A small binder on a HicB family antitoxin: reading the interface one side chain at a time

Let me begin with a tryptophan, the only one in this target. It sits in a strand, on the face where our binder docks, a broad aromatic surface with acidic side chains not far away. The target is a HicB family antitoxin from Cyanobacteriota, and proteins of this family typically neutralize a partner toxin called HicA. The binder is a minibinder of 76 residues. Nothing here was measured at the bench: the structures, and the verdict on every substitution, came from computation.

The target sequence: MPKNKTLDEKYPHLSRFLDVQGWVEIGQDEYSSSFVRALDPGGLIFEGQNTYATLDDALADLNAGVQAYMEENGI

The starting binder: QEFEFDEDEEILEEDEIFKNKKLSPLIRQLQIARILARMFGPKDYSIKFEQISDNTYSFTLEDKKGRKIKFTAKVN

The predicted pose of the binder on its target:
């Protein structure tokens, strides 16, 4: 089994977002066709694409999206 | 209709999960959750499972630090 990096190592901004700010959703549901979404108590702050080729692509998109949000909001 | 088993703790590779169209949506999301739980590290975590509607299921992965990931699976 290949050795995997931790969330902190691969996706540091996603890890910090989950630790101090909000949560994520994975998978389409009744109200959204996006595969990944990030939220905080104020609502939806990032919505990704409907499909990704790999899980790494989806997590990288989340990581970049929450980074931008946190930088814009001084978090 | 055979069910299984708690036997195989085998986790599929990430590429297989996304490429394998024969996986049920619920199994796919469970496998993704197992990958992400391992990325949290060897810590205790909890999983809460619920049915949201006739064809939609949800479960939430939460670690001891309170980091939360909610998974949704739509089945036909």
């Amino acid at each position: 089994m290949p050795k995997n990096k931790t969330l902190d190592e691969k996706y540091p901004h996603l890890s910090r977002f989950l630790d101090v700010q909000g949560w994520v959703e994975i998978g389409q549901d009744e109200y959204s066709s996006s595969f990944v979404r990030a939220l905080d108590p104020g609502g939806l702050i990032f919505e990704g694409q409907n499909t990704y080729a790999t899980l790494d692509d989806a997590l990288a998109d989340l990581n970049a999206g929450v980074q931008a949000y946190m930088e814009e909001n001084g978090i | 209709q055979e069910f299984e088993f708690d036997e195989d703790e085998e986790i599929l590779e990430e590429d297989e999960i996304f490429k394998n169209k024969k996986l049920s949506p619920l199994i796919r999301q469970l496998q993704i959750a197992r990958i992400l739980a391992r990325m949290f590290g060897p810590k205790d975590y909890s999983i809460k499972f619920e049915q949201i509607s006739d064809n939609t299921y949800s479960f939430t992965l939460e670690d001891k630090k309170g980091r939360k990931i909610k998974f949704t699976a739509k089945v036909n």

That tryptophan is Trp23. Around it, the target offers three kinds of surface. Leu7, Leu55 and Leu59, with Phe35 and Tyr52, make a greasy patch. Asp8 and Asp19 supply negative charge. The strand running through Val24, Glu25 and Ile26 has a backbone open to pairing.

The starting binder met all three. Its first two helices laid Phe18, Ile32, Ile35, Leu36 and Met39 over the greasy patch. Its third strand, residues 67 to 74, paired with the target strand, and Arg67 at the head of that strand formed a salt bridge with Asp8. This was our first working design, and each candidate was compared with the working design of its moment.

The first candidate carried two substitutions, Glu14 to Lys in helix 1 and Arg67 to Leu in strand 3. The pair was disfavored by the calculation, so the working design stood. Glu14 had rested against the target's Leu55; Lys14 kept that contact and gained a salt bridge with Asp56, though it also sat near the like-charged Lys10. Arg67 had bridged to Asp8, hydrogen-bonded to Ser15 and touched Leu18 and Asp19, whereas Leu67 kept only Leu18. A likely reason is that leucine has no charge to offer Asp8, but the two changes were not separated.

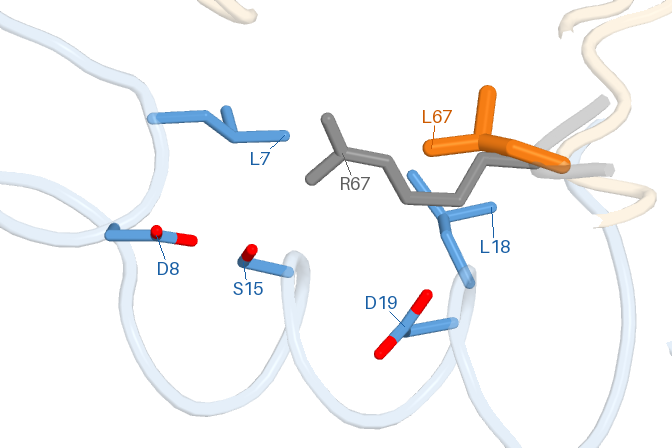
Close-up of Arg67 to Leu, with the old side chain in gray, the new one in orange, and the target's Leu7, Asp8, Ser15, Leu18 and Asp19 in blue. Each close-up shows one of several predicted models, with close polar atoms joined by dashes; the discussion ignores those that don't recur across predictions.

Next came Lys68 to Leu, one step along the same strand. The calculation was indifferent, and the substitution was not carried forward. Lys68 had paired through its backbone with the target's Val24. With leucine that hydrogen bond was no longer modelled, and the side chain only grazed Leu18, Trp23 and Val24. Perhaps a nonpolar side chain beside nonpolar neighbors made up for the loss.

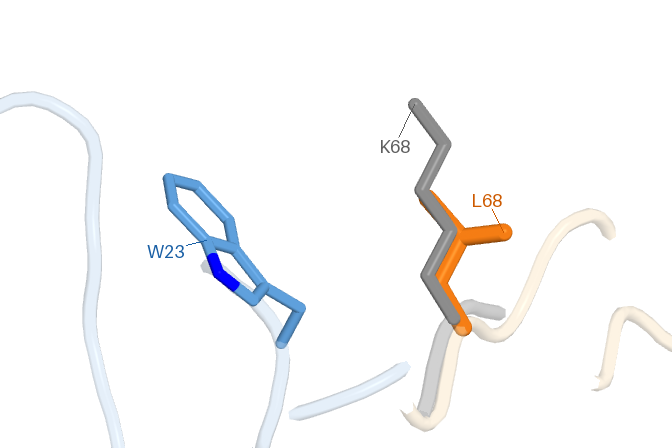
Close-up of Lys68 to Leu, with the target's Trp23.

The third candidate combined Met39 to Glu, in helix 2, with Phe71 to Ile, in strand 3. Together they made no clear difference to the calculation, and the working design was kept. Met39 had touched Leu7, Tyr11 and Leu59 on the target; Glu39 held on to Leu7 and to the backbone hydrogen bond there, but lost the other two. Ile71 merely brushed Ile26, where Phe71 had made fuller contact. Meanwhile Arg67 gained a salt bridge with Asp19 but lost its hydrogen bond to Ser15, and the Thr72 side chain now bonded to the backbone of Ile26 and Gly27. Gains and losses may have cancelled.

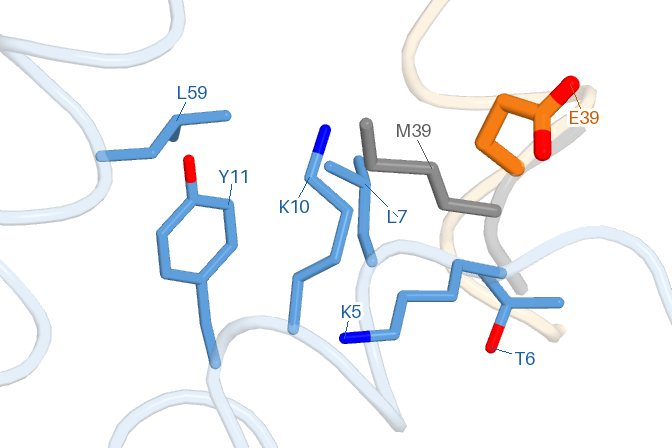
Close-up of Met39 to Glu, with the target's Lys5, Thr6, Leu7, Lys10, Tyr11 and Leu59.

Then Phe18 to Val, in helix 1, was paired with Phe71 to Met. This candidate was disfavored by the calculation and set aside. Phe18 had reached four target residues: Phe35, Tyr52, Thr54 and Leu55. Val18 reached only the last two. Met71 still touched Ile26, and there were small gains, with Asp15 meeting Thr54 and Thr72 bonding to the backbone of Gly27. Valine is simply smaller than phenylalanine, which probably explains the lost reach, though Met71 may share the blame for the result.

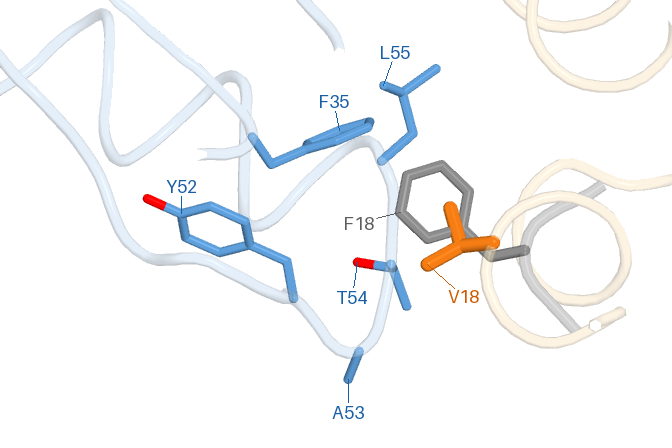
Close-up of Phe18 to Val, with the target's Phe35, Tyr52, Ala53, Thr54 and Leu55.

Arg38 to Lys, in helix 2, was neither favored nor disfavored, and the working design did not change. Arg38 had only skimmed the target's Asn4, and Lys38 made no lasting contact at all. Swapping one positive side chain for another at the rim would be expected to matter little.

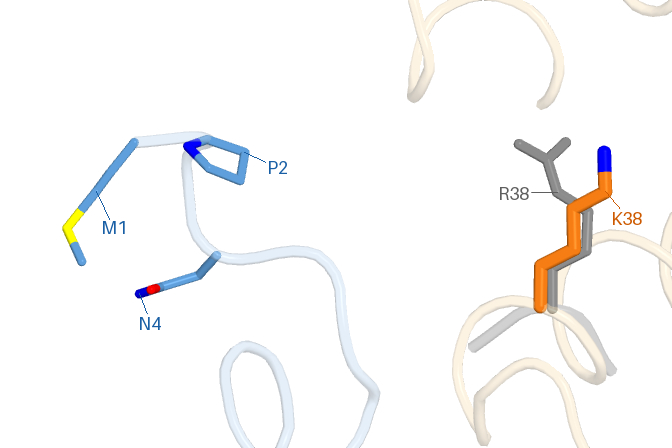
Close-up of Arg38 to Lys, with the target's Met1, Pro2 and Asn4.

Lys70 to Trp put a large aromatic ring in the middle of strand 3. It was disfavored by the calculation, and Lys70 stayed. On contacts alone, that is a surprise. Trp70 kept both backbone hydrogen bonds, to Val24 and Ile26, kept its contact with Glu25, and added one with Trp23. What it gave up was the positive charge beside Glu25, and that may be the cost, although no salt bridge had been modelled there.

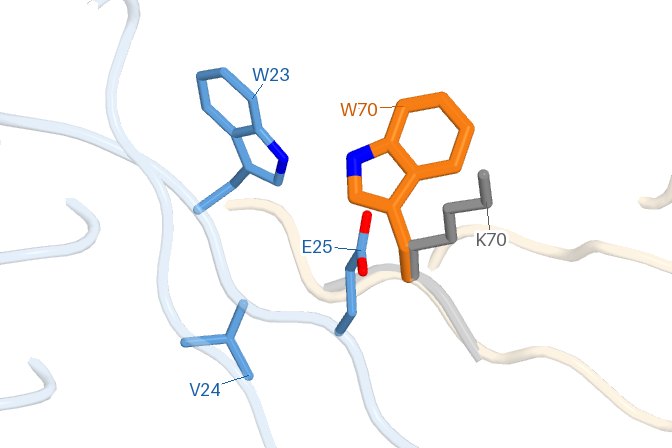
Close-up of Lys70 to Trp, with the target's Trp23, Val24 and Glu25.

Two neighbors in helix 2 changed together in the next candidate, Arg38 to Val and Met39 to Pro. It was strongly disfavored by the calculation, and the working design remained in place. Before, Met39 had covered Leu7, Tyr11 and Leu59 and bonded to Leu7 through its backbone. Afterward, the model gave no placement reliable enough for contacts to be read. Proline lacks the backbone hydrogen that helices use in their bonding, so it is the likelier culprit, but the pair was not split.

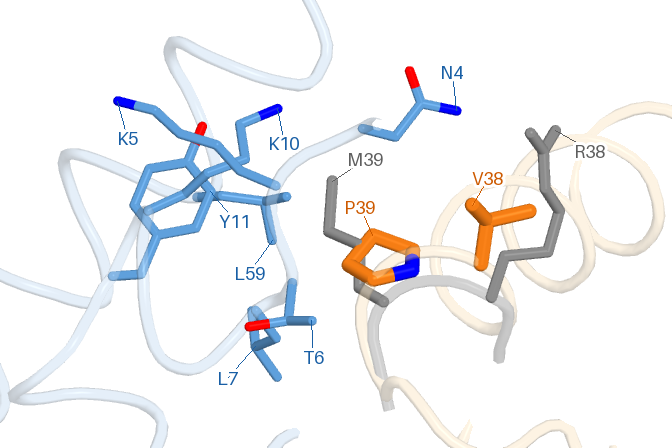
Close-up of Met39 to Pro and Arg38 to Val, with the target's Asn4, Lys5, Thr6, Leu7, Lys10, Tyr11 and Leu59.

Gln31 to Leu in helix 2 and Glu62 to Lys in strand 2 came as a pair. The calculation barely registered them, and neither was adopted. Neither position had held a steady contact with the target, and neither gained one. Lys68 picked up a contact with Trp23, with no visible benefit. Positions this far from the target have little direct say in the interface.

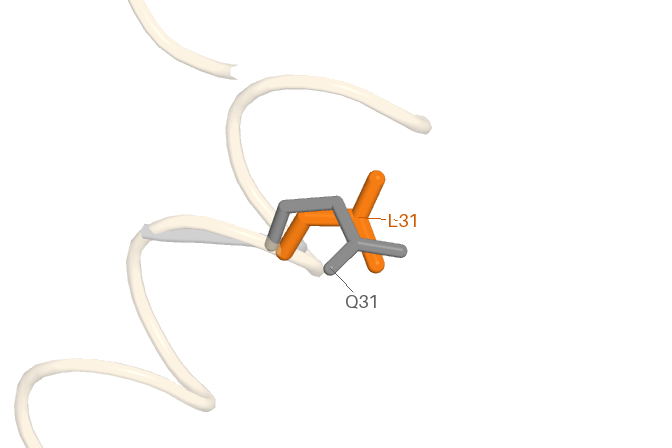
Close-up of Gln31 to Leu, where no target residue is close enough to be drawn.

The following candidate joined Phe71 to Leu with Lys74 to Leu, both in strand 3. It was favored by the calculation, and it became the working design, with both leucines carried forward. Leu71 still sat against Ile26. Lys74 had touched only Asp29, while Leu74 lay across Gln28, Asp29 and Glu30. Between them, the Thr72 side chain now bonded to the backbone of Ile26, Gly27 and Gln28. The broader contact at 74 may have helped, but the two leucines arrived together and the credit cannot be divided.

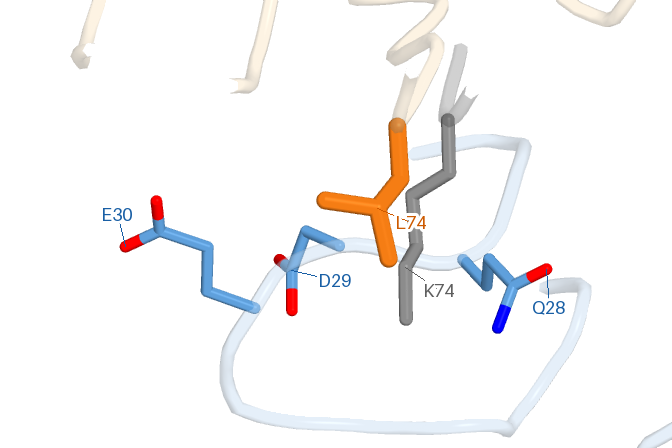
Close-up of Lys74 to Leu, with the target's Gln28, Asp29 and Glu30.

On this new background, Ile35 to Val in helix 2 was combined with Lys68 to Arg. The calculation showed no real preference, so both original residues stayed. Val35 kept the contact with Leu55 that Ile35 had made. Arg68 settled against Trp23, which Lys68 had only grazed, while Leu74 lost Gln28. Both swaps were conservative, one nonpolar for nonpolar and the other positive for positive, which fits a flat result.

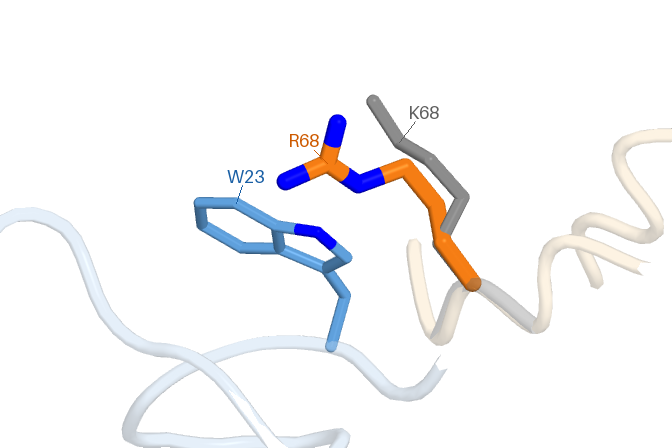
Close-up of Lys68 to Arg, with the target's Trp23.

Thr56 to His, in strand 2, then appeared alongside Arg67 to Leu. The combination was disfavored by the calculation and went no further. His56 looked useful, with a hydrogen bond to Asp29 and contact with Glu30, which Thr56 had scarcely met. Leu67, however, lost Asp8, Ser15, Leu18 and Asp19 and turned to Trp23 instead. Lys65 formed a salt bridge with Asp19, and Lys68 took up with Leu18, but Ser53 lost its hydrogen bond to Glu30, Ile32 lost Phe35 and Ile69 lost Leu18. The missing charge opposite Asp8 is again a plausible cause, with histidine's share unknown.

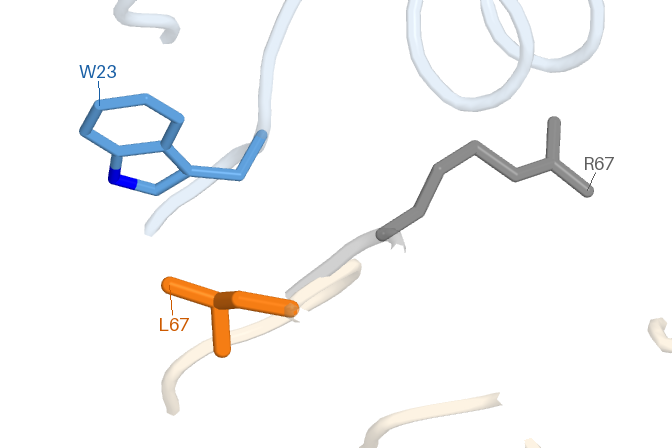
Close-up of Arg67 to Leu, the old binder laid onto the new pose, with the target's Trp23.

Ile32 to Phe, in helix 2, left the calculation essentially unmoved, and Ile32 was retained. Ile32 had touched both Phe35 and Leu55; Phe32 kept only Phe35. Leu36 picked up Leu55, while Phe18 lost Tyr52 and Leu74 lost Gln28. One nonpolar side chain replaced another, and the neighbors seem to have absorbed the difference.

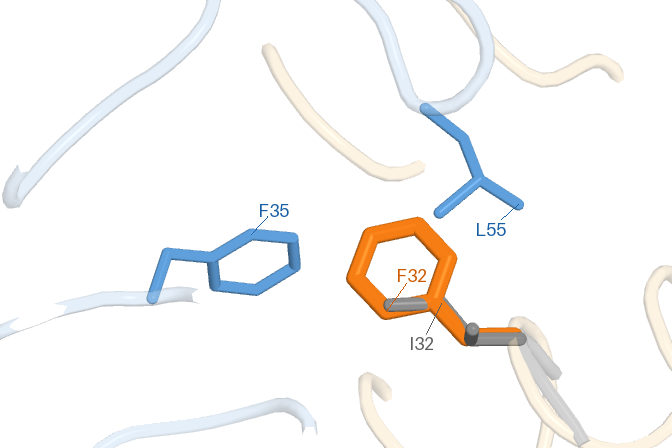
Close-up of Ile32 to Phe, with the target's Phe35 and Leu55.

Arg67 to Trp came alone, so position 67 could be judged by itself. It was disfavored by the calculation, and arginine stayed. Trp67 was hardly idle: it touched Leu7, Ser15, Leu18 and Asp19 and hydrogen-bonded to Asp19. Lys68 also met Trp23 and regained its backbone bond with Val24. But the salt bridge with Asp8 and the hydrogen bond to Ser15 were gone. Extra contact apparently did not replace a positive charge facing an acid.

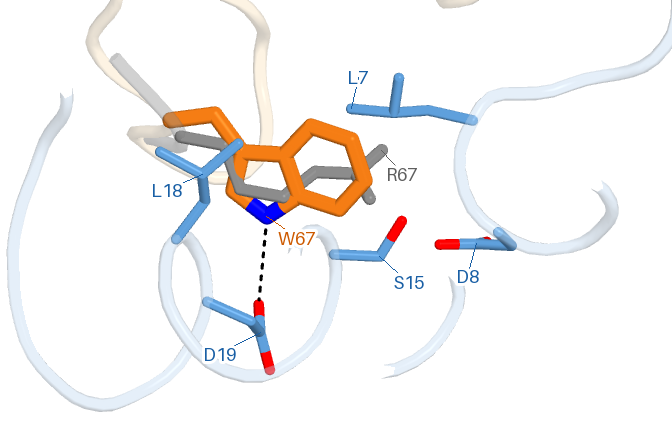
Close-up of Arg67 to Trp, with the target's Leu7, Asp8, Ser15, Leu18 and Asp19.

Leu71 to Val trimmed the side chain facing Ile26. It was favored by the calculation, and Val71 entered the working design beside Leu74. Yet Val71 only skimmed Ile26, where Leu71 had rested firmly, and Ile32 lost Phe35. New hydrogen bonds to Glu30 appeared in the nearby loop, from the backbones of Asp54 and Asn55 and from the Asn55 side chain. Whether they account for the gain, the contacts alone cannot say.

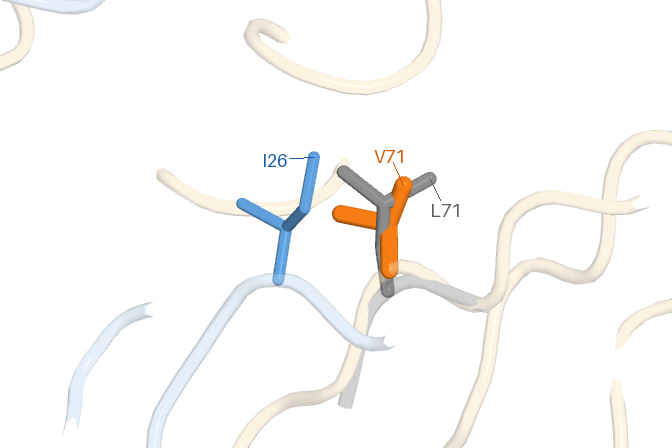
Close-up of Leu71 to Val, with the target's Ile26.

Thr72 to Ile tested the next residue along. The calculation came out level, and threonine was kept. Ile72 preserved the backbone pairing with Ile26 and touched Asp29, but it had no side-chain hydroxyl to bond with the backbone of Gly27 and Gln28. Ile32 regained Phe35. The loop's hydrogen bonds to Glu30 disappeared as well, without a clear penalty, which is a caution against crediting them too heavily for the previous result.

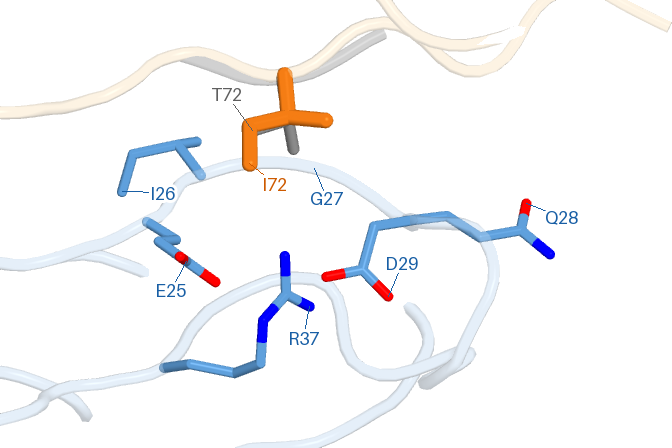
Close-up of Thr72 to Ile, with the target's Glu25, Ile26, Gly27, Gln28, Asp29 and Arg37.

Gln1 to Glu, in the loop at the very start of the chain, made no appreciable difference to the calculation, and glutamine stayed. Neither residue held a steady contact with the target, so a change of charge there had little to act on.

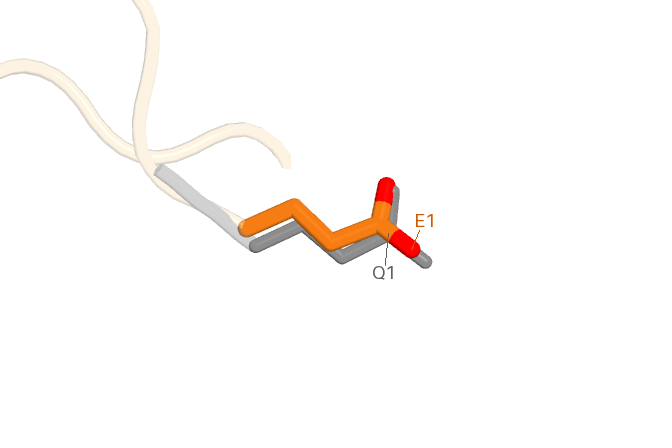
Close-up of Gln1 to Glu, where no target residue is close enough to be drawn.

Glu62 to Thr, in strand 2, was likewise neutral in the calculation and was not adopted. Position 62 made no steady contact before or after. Elsewhere, Ile32 regained Phe35 and Met39 lost Leu7, shifts that the substitution itself does not explain.

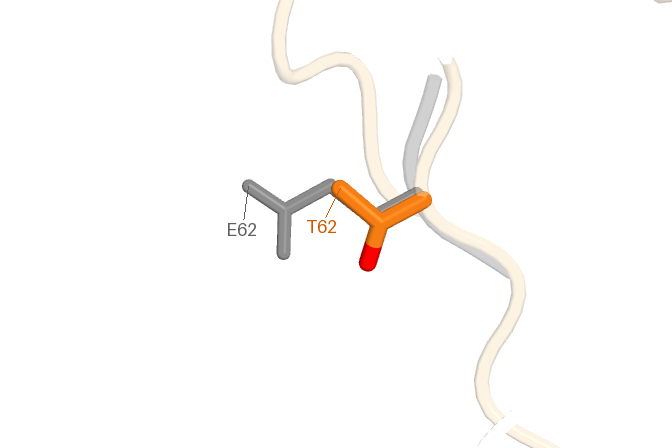
Close-up of Glu62 to Thr, where no target residue is close enough to be drawn.

That closed the series, and the best design overall was the working design with Val71 and Leu74. Those are its only two differences from the starting binder, over which it was strongly favored by the calculation.

The final binder: QEFEFDEDEEILEEDEIFKNKKLSPLIRQLQIARILARMFGPKDYSIKFEQISDNTYSFTLEDKKGRKIKVTALVN

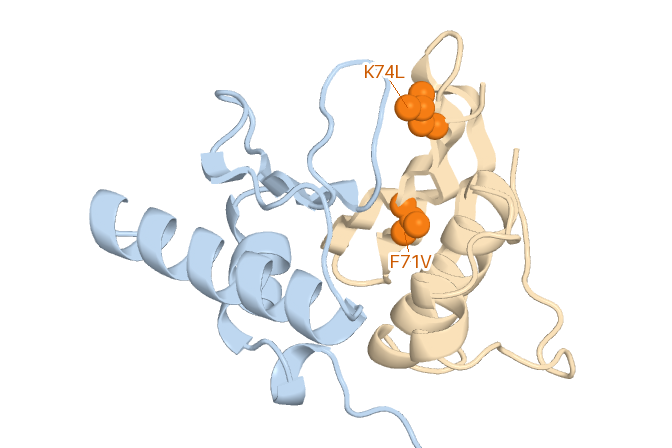
The whole final complex, with the target in pale blue, the binder in pale orange, and the side chains that differ from the start as orange spheres.

So what does this target want from a binder? The clearest answer is at position 67, where the predictions favor arginine, facing Asp8, Ser15 and Asp19. Leucine was disfavored there in two combinations, and tryptophan was disfavored by itself. At position 70 they favor lysine beside Glu25 over a bulky tryptophan, even though the strand pairing survived the swap.

On the greasy patch, the predictions favor nonpolar side chains from the helices. Phe18 covers Phe35, Tyr52, Thr54 and Leu55, and shrinking it looks unwise, though that was seen only alongside Met71. Positions 32 and 35 appear to accept other nonpolar residues. At 39, proline is best avoided, while glutamate was tolerated in company with Ile71.

Along the edge strand, a modest aliphatic residue at 71 is favored, with valine ahead of leucine. Leucine at 74 is promising, but it was never tested apart from the change at 71. Positions 68 and 72 look forgiving, and 1, 31 and 62 lie too far from the target to offer much. The general lesson is to match the acids with positive charge first, and not to assume that a larger side chain, or a longer list of contacts, means a better predicted interface.